Nanobody edits against a SAV-6107-like HEPN domain

The target is the SAV-6107-like HEPN domain-containing protein from Actinomycetes.

Target sequence: MSAAPSHPYPATPSPPLRPRRHVPPSATVMELLDRAQASLLYASQADQVGERYVLAHLAGLRAAAAVLAARTTPARSSRPRSVWEVLPTLAPELTEWAVFFAASARQRAAVERGDRVLPAREADDLVRQAEAFIEVVQDALGVPRTFVRPDYLAPVTPLARHAGR

Starting nanobody, numbered sequentially along the chain: QVQLVESGGGLVQAGGSLRLSCAASGYTGDIFIVGWFRQAPGKEREGVAAMNLGGGSTLYADSVKGRFTISRDKGKNTVYLQMDSLKPEDTATYYCAALFVDEDDWLVFHWGQGTQVTVSS

This is the structural model for those sequences.
Amino acid sequence: MSAAPSHPYPATPSPPLRPRRHVPPSATVMELLDRAQASLLYASQADQVGERYVLAHLAGLRAAAAVLAARTTPARSSRPRSVWEVLPTLAPELTEWAVFFAASARQRAAVERGDRVLPAREADDLVRQAEAFIEVVQDALGVPRTFVRPDYLAPVTPLARHAGR
Amino acid sequence: QVQLVESGGGLVQAGGSLRLSCAASGYTGDIFIVGWFRQAPGKEREGVAAMNLGGGSTLYADSVKGRFTISRDKGKNTVYLQMDSLKPEDTATYYCAALFVDEDDWLVFHWGQGTQVTVSS
């Protein structure tokens, strides 16, 4: 479901100007996205494979929480629900991502218990997938993505589009 | 841990008004829906009114539209339910609830203890 990135800096005028009133994302949404980016940065810097995996998963979770914060329609049901079951109901275009992170959640639980030793490649893959997911969420919510790296979040390693292997 | 405390319930005659308050303390930054539920004797708990703190959207049960208004105090952790034109059918225990995402990937409510509203005919 992830899309290839578009041109980073389109300088050209686009289709006819539209007098649109874009409602900026709320402070809660932006805070959650900032936390997602922070977790992604910490994951990319983590030397321990298990820690890298857990932090990358948390980055994905915080990005999903931003979608929920932006789009959750108040409902009458009070039952606890998995974020990954709710996400497709609010953002059907993210369904495959929800399936992916639901599986990641099960692996994360095993890693946190100390029951699993993961190959580094699996943690590195989750970092790349979380980065891609954050970008897809930013697009879905209308948040600029190319400059979501304030000085205090600057990565030690490149986190732009993908880490590349 | 989040704690929610309701106040403002009581006894009122039909046609009257009440304003419920829900004060939150100790909450995380992840709460993004706050709402009011009610439960009448012998009935299931039902949603009454809710507000998305992120986008500001609201939802009301059909039975209360035009009579109840949910609002929040900007800069405080307090949400209100203004209840006008009260009917005996509105008699219930009213609960404040806050929705958040926990660290185990769950979407959960924290609940207050409830406040009683009784509308006499």

All structures and binding outcomes described here are computed predictions rather than measurements.

1. What does F32M, in the binder's CDR1, do to the starting design? It gives a poorer predicted binder, so the start remains the working design. Binder Phe32 rests against Leu68 and Ala69 on a target helix. A flexible methionine may cover that hydrophobic patch less well than a flat ring, but the variant cannot be placed reliably, so its contacts are unknown.

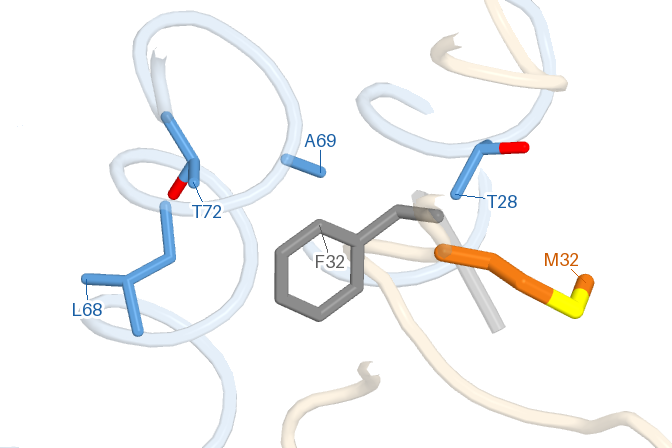
F32M is laid onto the earlier pose near target Leu68 and Ala69, with the old side chain gray, the new one orange and target residues blue. The close-ups each come from a single predicted structure, whose polar contacts are dashed; the text goes by what most predictions agree on, which may be fewer bonds.

2. How does the design fare with V101E in CDR3? It comes out far behind in the prediction, and valine stays. Binder Val101 sits among the target's Leu61, Ala65 and Val83, all nonpolar. The glutamate variant has no trustworthy pose, but a likely cause is the cost of burying a longer, charged side chain there.

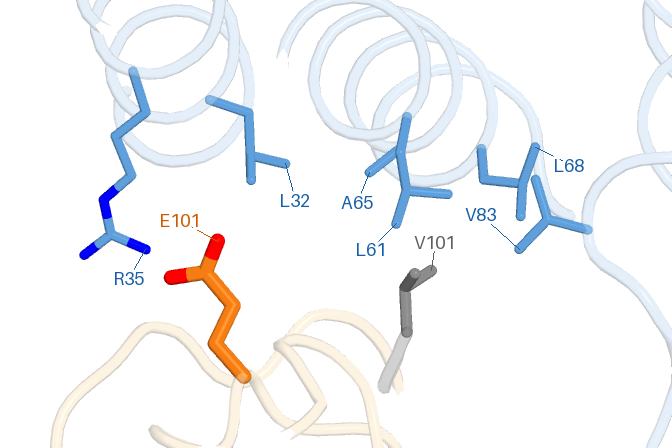
V101E is overlaid on the earlier pose, with target residues including Leu61, Ala65 and Val83.

3. What happens when G54S adds a small side chain to CDR2? The result is a better predicted binder, which becomes the working design. Binder Gly54 hydrogen-bonds to target Ser26 through its backbone. Serine also bonds to Ser26 and adds a hydrogen bond to the backbone of target Ala69. Its hydroxyl probably helps by linking these two parts of the target with little added bulk.

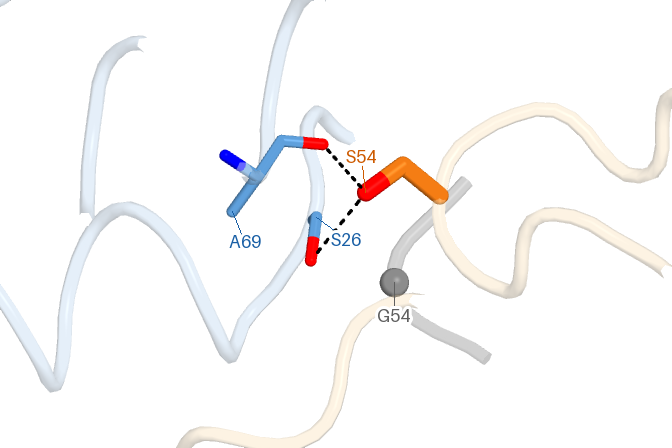
G54S is shown with target Ser26 and Ala69.

4. Where does Y27S, in CDR1, leave the design? It is about level in the prediction, and the edit is not kept. Binder Tyr27 hydrogen-bonds to target Glu31 and lies against both Glu31 and Arg35, whereas the short serine makes no lasting contact. The ring's contacts therefore seem to contribute little here.

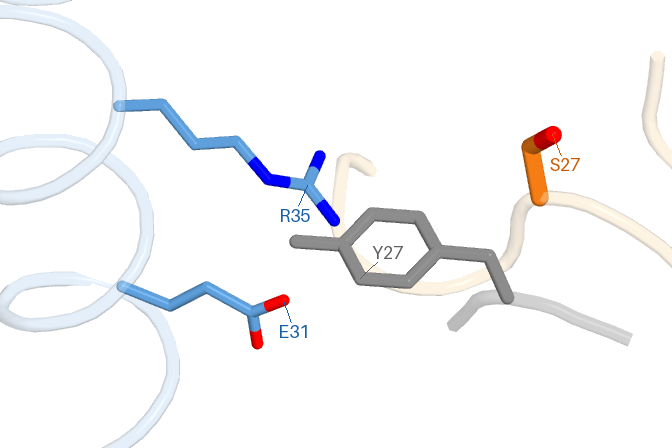
Y27S appears beside target Glu31 and Arg35.

5. What comes of shortening an acidic CDR3 side chain with E103D? This design comes out ahead in the prediction, and the edit is carried forward. Binder Glu103 makes only a backbone hydrogen bond to target Arg108. Aspartate keeps it, settles against target Leu58 and forms a salt bridge with target Arg62. The charge is unchanged, so the gain probably comes from reach: one carbon shorter, the side chain holds its carboxylate where the arginine can meet it.

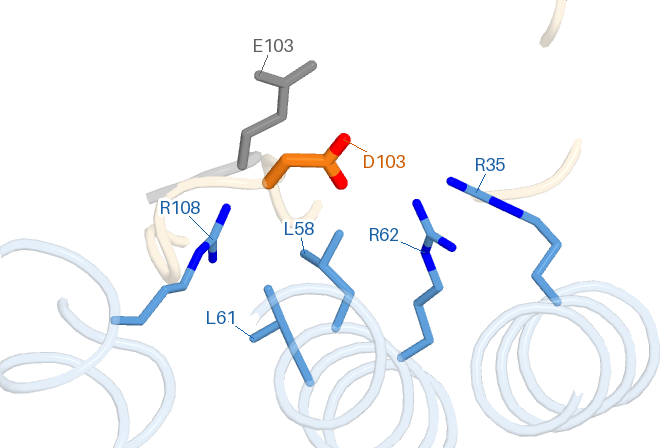
E103D is drawn among target residues including Leu58, Arg62 and Arg108.

6. What is the effect of F109Y, which adds a hydroxyl to a CDR3 ring? It yields a better predicted binder and joins the working design. Either ring lies against target Ser78, so the local contact does not explain the gain. Elsewhere, the binder's framework engages the same target loop: binder Phe37 meets target Ser77, while binder Gly47 makes a backbone-to-backbone hydrogen bond, and binder Asp62 a salt bridge, with target Arg76. The tyrosine may favor a closer seating of this loop.

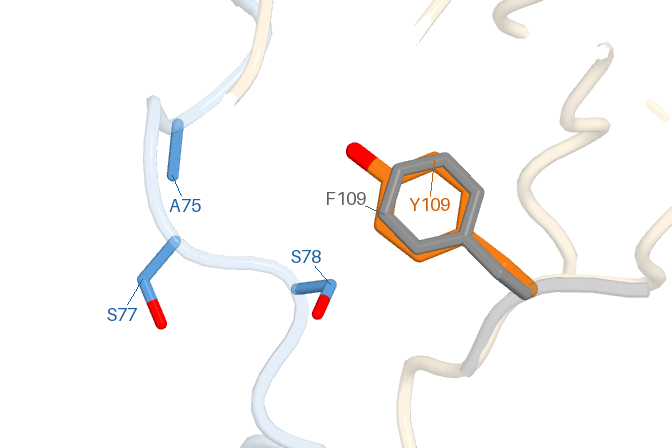
F109Y is shown with target Ala75, Ser77 and Ser78.

7. How does CDR3 respond to D105P? The variant is a far poorer predicted binder and is dropped. Binder Asp105 hydrogen-bonds to the target's His57 and Trp84, lies against both and Leu61, and forms a salt bridge with Arg108. It also shares a backbone hydrogen bond with target Val83, the only contact proline retains. Farther off, binder Ile31, Phe37 and Gly47 lose contacts with target Thr28, Ser77 and Arg76, respectively. Proline's rigid ring may reshape CDR3 enough to disturb the wider fit.

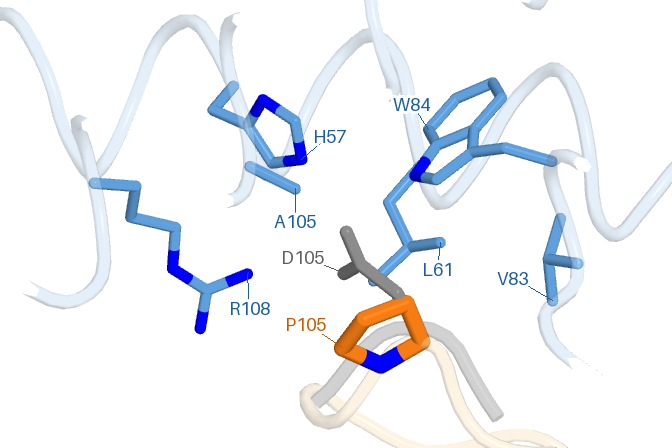
D105P is shown with target residues including His57, Val83, Trp84 and Arg108.

8. What about D105H at the same position? The prediction is essentially unchanged, and the working design keeps aspartate. Histidine gives up the side-chain hydrogen bonds and the salt bridge, but sits against target Ser82 and Trp84 and preserves the backbone bond to Val83. Nearby, binder Asp104 gains a backbone hydrogen bond to target Arg108, while binder Asp103 leaves target Leu58. A negative charge at 105 thus appears dispensable, so its loss alone is unlikely to explain the proline result.

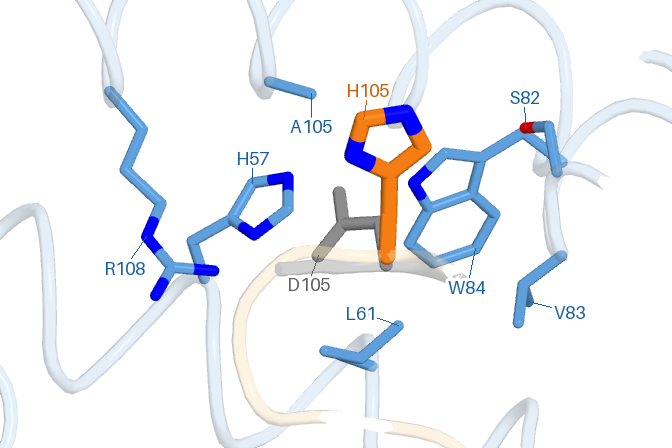
D105H is drawn near target residues including Ser82, Val83, Trp84 and Arg108.

9. What follows from D30T in CDR1? The design falls behind in the prediction, so aspartate stays. Binder Asp30 forms a salt bridge with target Arg35, which the neutral threonine trades for contact with target Leu32. Its binder neighbors Tyr27, Ile31 and Phe32 also lose contacts with target Glu31, Thr28 and Thr72, respectively. The charge pair plausibly holds CDR1 in position along this helix.

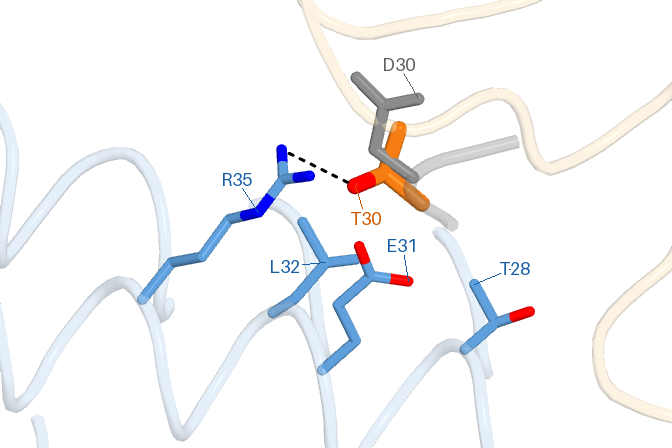
D30T appears with target Thr28, Glu31, Leu32 and Arg35.

10. How does W106Y, an exchange of aromatic rings in CDR3, turn out? It comes out about even in the prediction and is not adopted. Binder Trp106 lies along Pro80, Arg81 and Ser82 of the target loop, and tyrosine covers the same residues. Either ring seems to offer enough flat surface for this stretch.

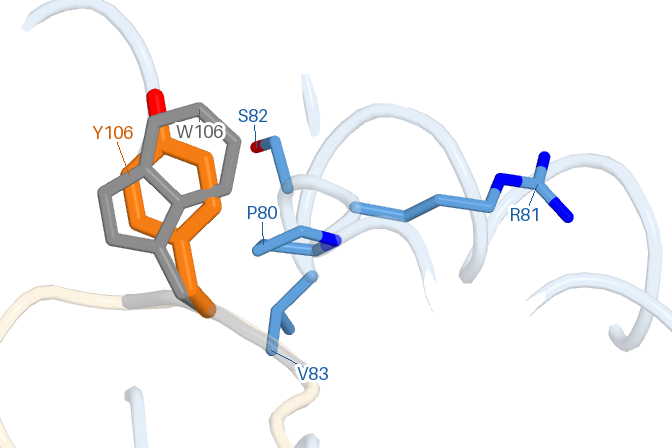
W106Y is shown with target Pro80, Arg81, Ser82 and Val83.

11. What if D105E lengthens the acid at CDR3 position 105? Predicted binding stays much the same, and aspartate is retained. Glutamate loses the links to target His57, Leu61 and Arg108, but hydrogen-bonds to Ser82, rests against Ser82 and Trp84, and keeps the backbone bond to Val83. The salt bridge from binder Asp62 to target Arg76 also disappears. Aspartate, histidine and glutamate all touch Trp84 and leave the backbone freer than proline does, which may be what this position requires.

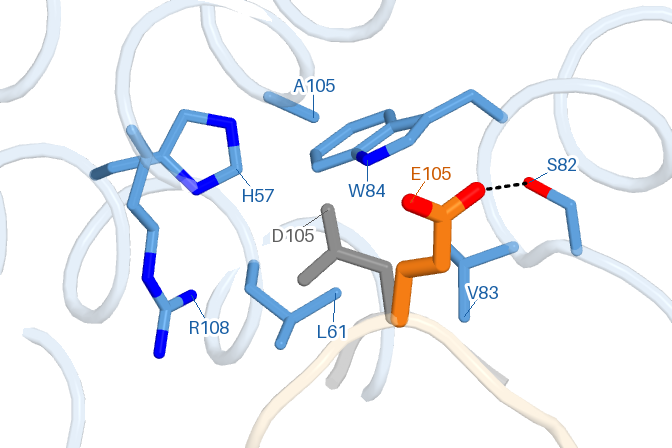
D105E is drawn with target residues including His57, Ser82, Trp84 and Arg108.

12. What does L107W do in CDR3? It puts the design far behind in the prediction, and leucine remains. Binder Leu107 nestles against target Leu68, Arg81 and Val86 and shares a backbone hydrogen bond with Arg81. Tryptophan keeps that bond, still touches Leu68 and Val86, and reaches target Thr72. In CDR1, however, binder Phe32 exchanges target Thr72 for Leu32 and Ala65, while binder Tyr27 and Ile31 lose their hydrogen bonds to target Glu31 and Thr28. The bulky indole probably crowds the site and displaces the neighboring binder loop.

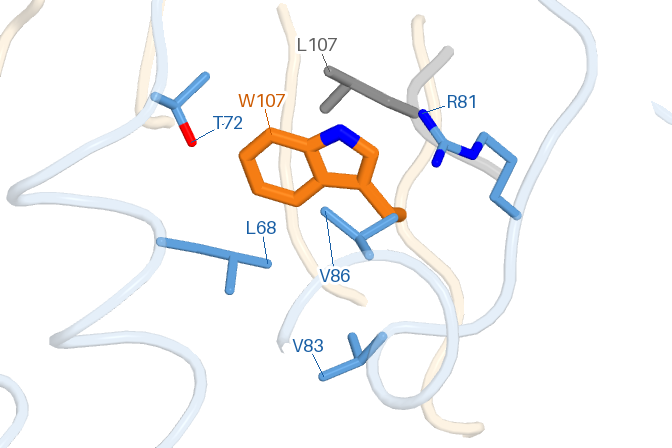
L107W is shown with the old binder laid onto the new pose, near target Leu68, Thr72, Arg81 and Val86.

13. How does G55N, in CDR2, compare with the working design? It is a better predicted binder and takes over that role. Binder Gly55 has no stable contact, whereas asparagine hydrogen-bonds to the backbone of target Ala70 and Thr72. A helix ends here, and such ends expose backbone groups that suit an amide, which likely explains the gain. Binder Leu59 also picks up target Arg76, although binder Phe32 loses target Thr72 and binder Ser54 gives up its bond to target Ala69.

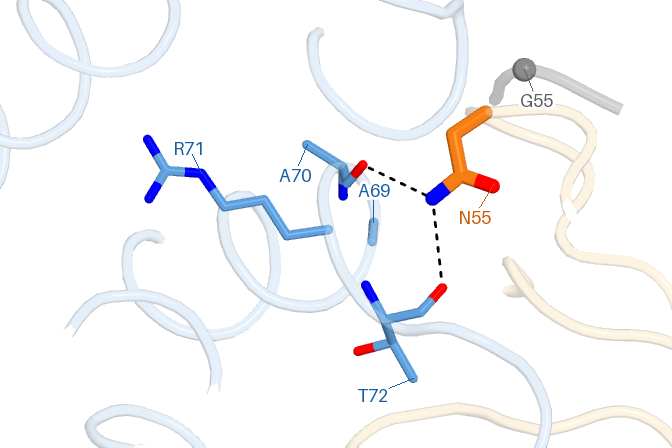
G55N appears beside target Ala69, Ala70, Arg71 and Thr72.

14. What results from M51Y, also in CDR2? The two designs are roughly tied in the prediction, and methionine is kept. Both side chains only graze target Pro74, and binder Asn55 gains a contact with target Ala70 to no evident effect. Position 51 seems too peripheral for the ring to find a partner.

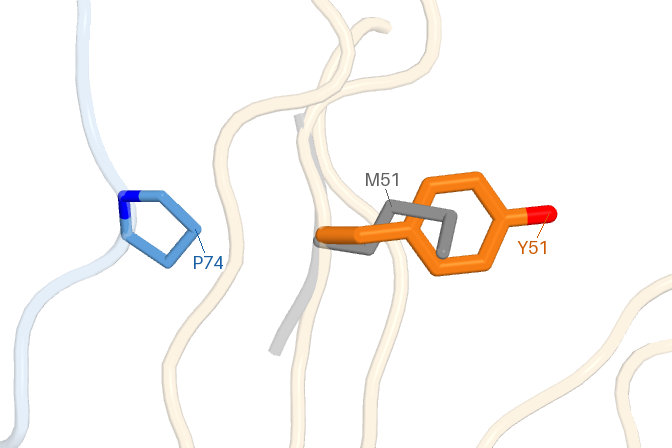
M51Y is shown with target Pro74.

15. How does the design do with L99F near the base of CDR3? It is a poorer predicted binder, and the edit is discarded. Binder Leu99 just brushes target Arg81, and phenylalanine makes no persistent contact. Binder Tyr27 gains contact with target Arg35, but binder Phe37 and Val108 part from target Ser77 and Pro80. The larger ring may act indirectly, altering the surface that receives the target loop.

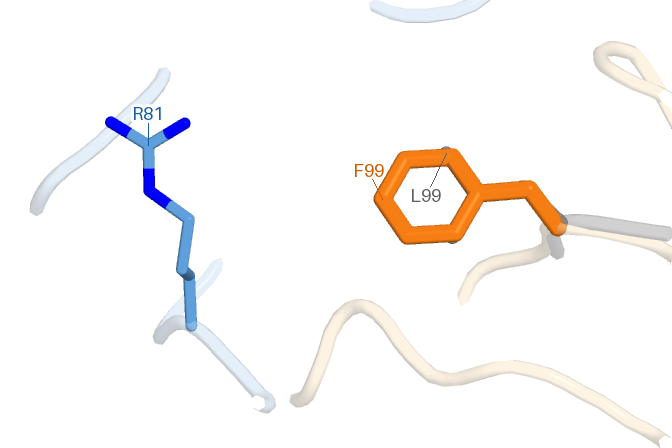
L99F is shown with target Arg81.

The best design overall carries G54S+G55N+E103D+F109Y. It is a far better predicted binder than the start, and its interface is modelled with confidence.

Final sequence: QVQLVESGGGLVQAGGSLRLSCAASGYTGDIFIVGWFRQAPGKEREGVAAMNLSNGSTLYADSVKGRFTISRDKGKNTVYLQMDSLKPEDTATYYCAALFVDDDDWLVYHWGQGTQVTVSS

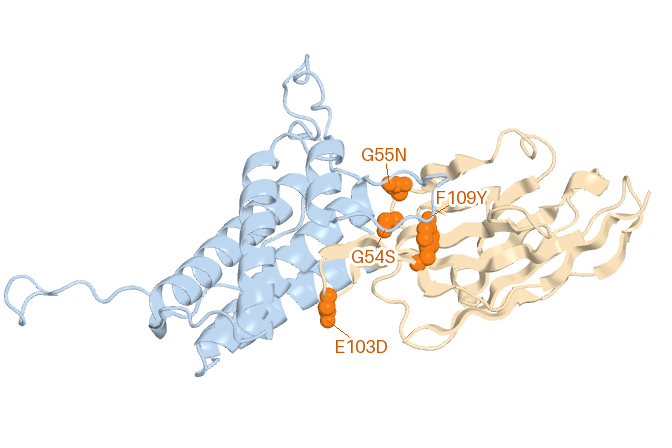
The final complex has the target in pale blue and the binder in pale orange, with the side chains of G54S+G55N+E103D+F109Y as orange spheres.

What does this target want from a binder? On the target's helices, the predictions favor hydrophobic side chains of fitting size: binder Phe32, Val101 and Leu107 over the patch around target Leu61, Ala65 and Leu68. Beside that patch they favor short acids facing arginines, with binder Asp30 at target Arg35 and binder Asp103 at target Arg62.

In CDR2 they favor small polar side chains, with binder Ser54 bonding to target Ser26, and binder Asn55 joining the unedited Asn52 on the exposed backbone around target Thr72. Along the target loop that follows, they favor tyrosine at binder position 109 and accept tryptophan or tyrosine at 106. Binder position 105 accepts aspartate, glutamate or histidine, and 27 and 51 tolerate the edits tried.

The predictions weigh most heavily against a charged glutamate at binder position 101, proline at 105 and a bulky tryptophan at 107. They also disfavor methionine at 32, threonine in place of the acid at 30 and phenylalanine at 99.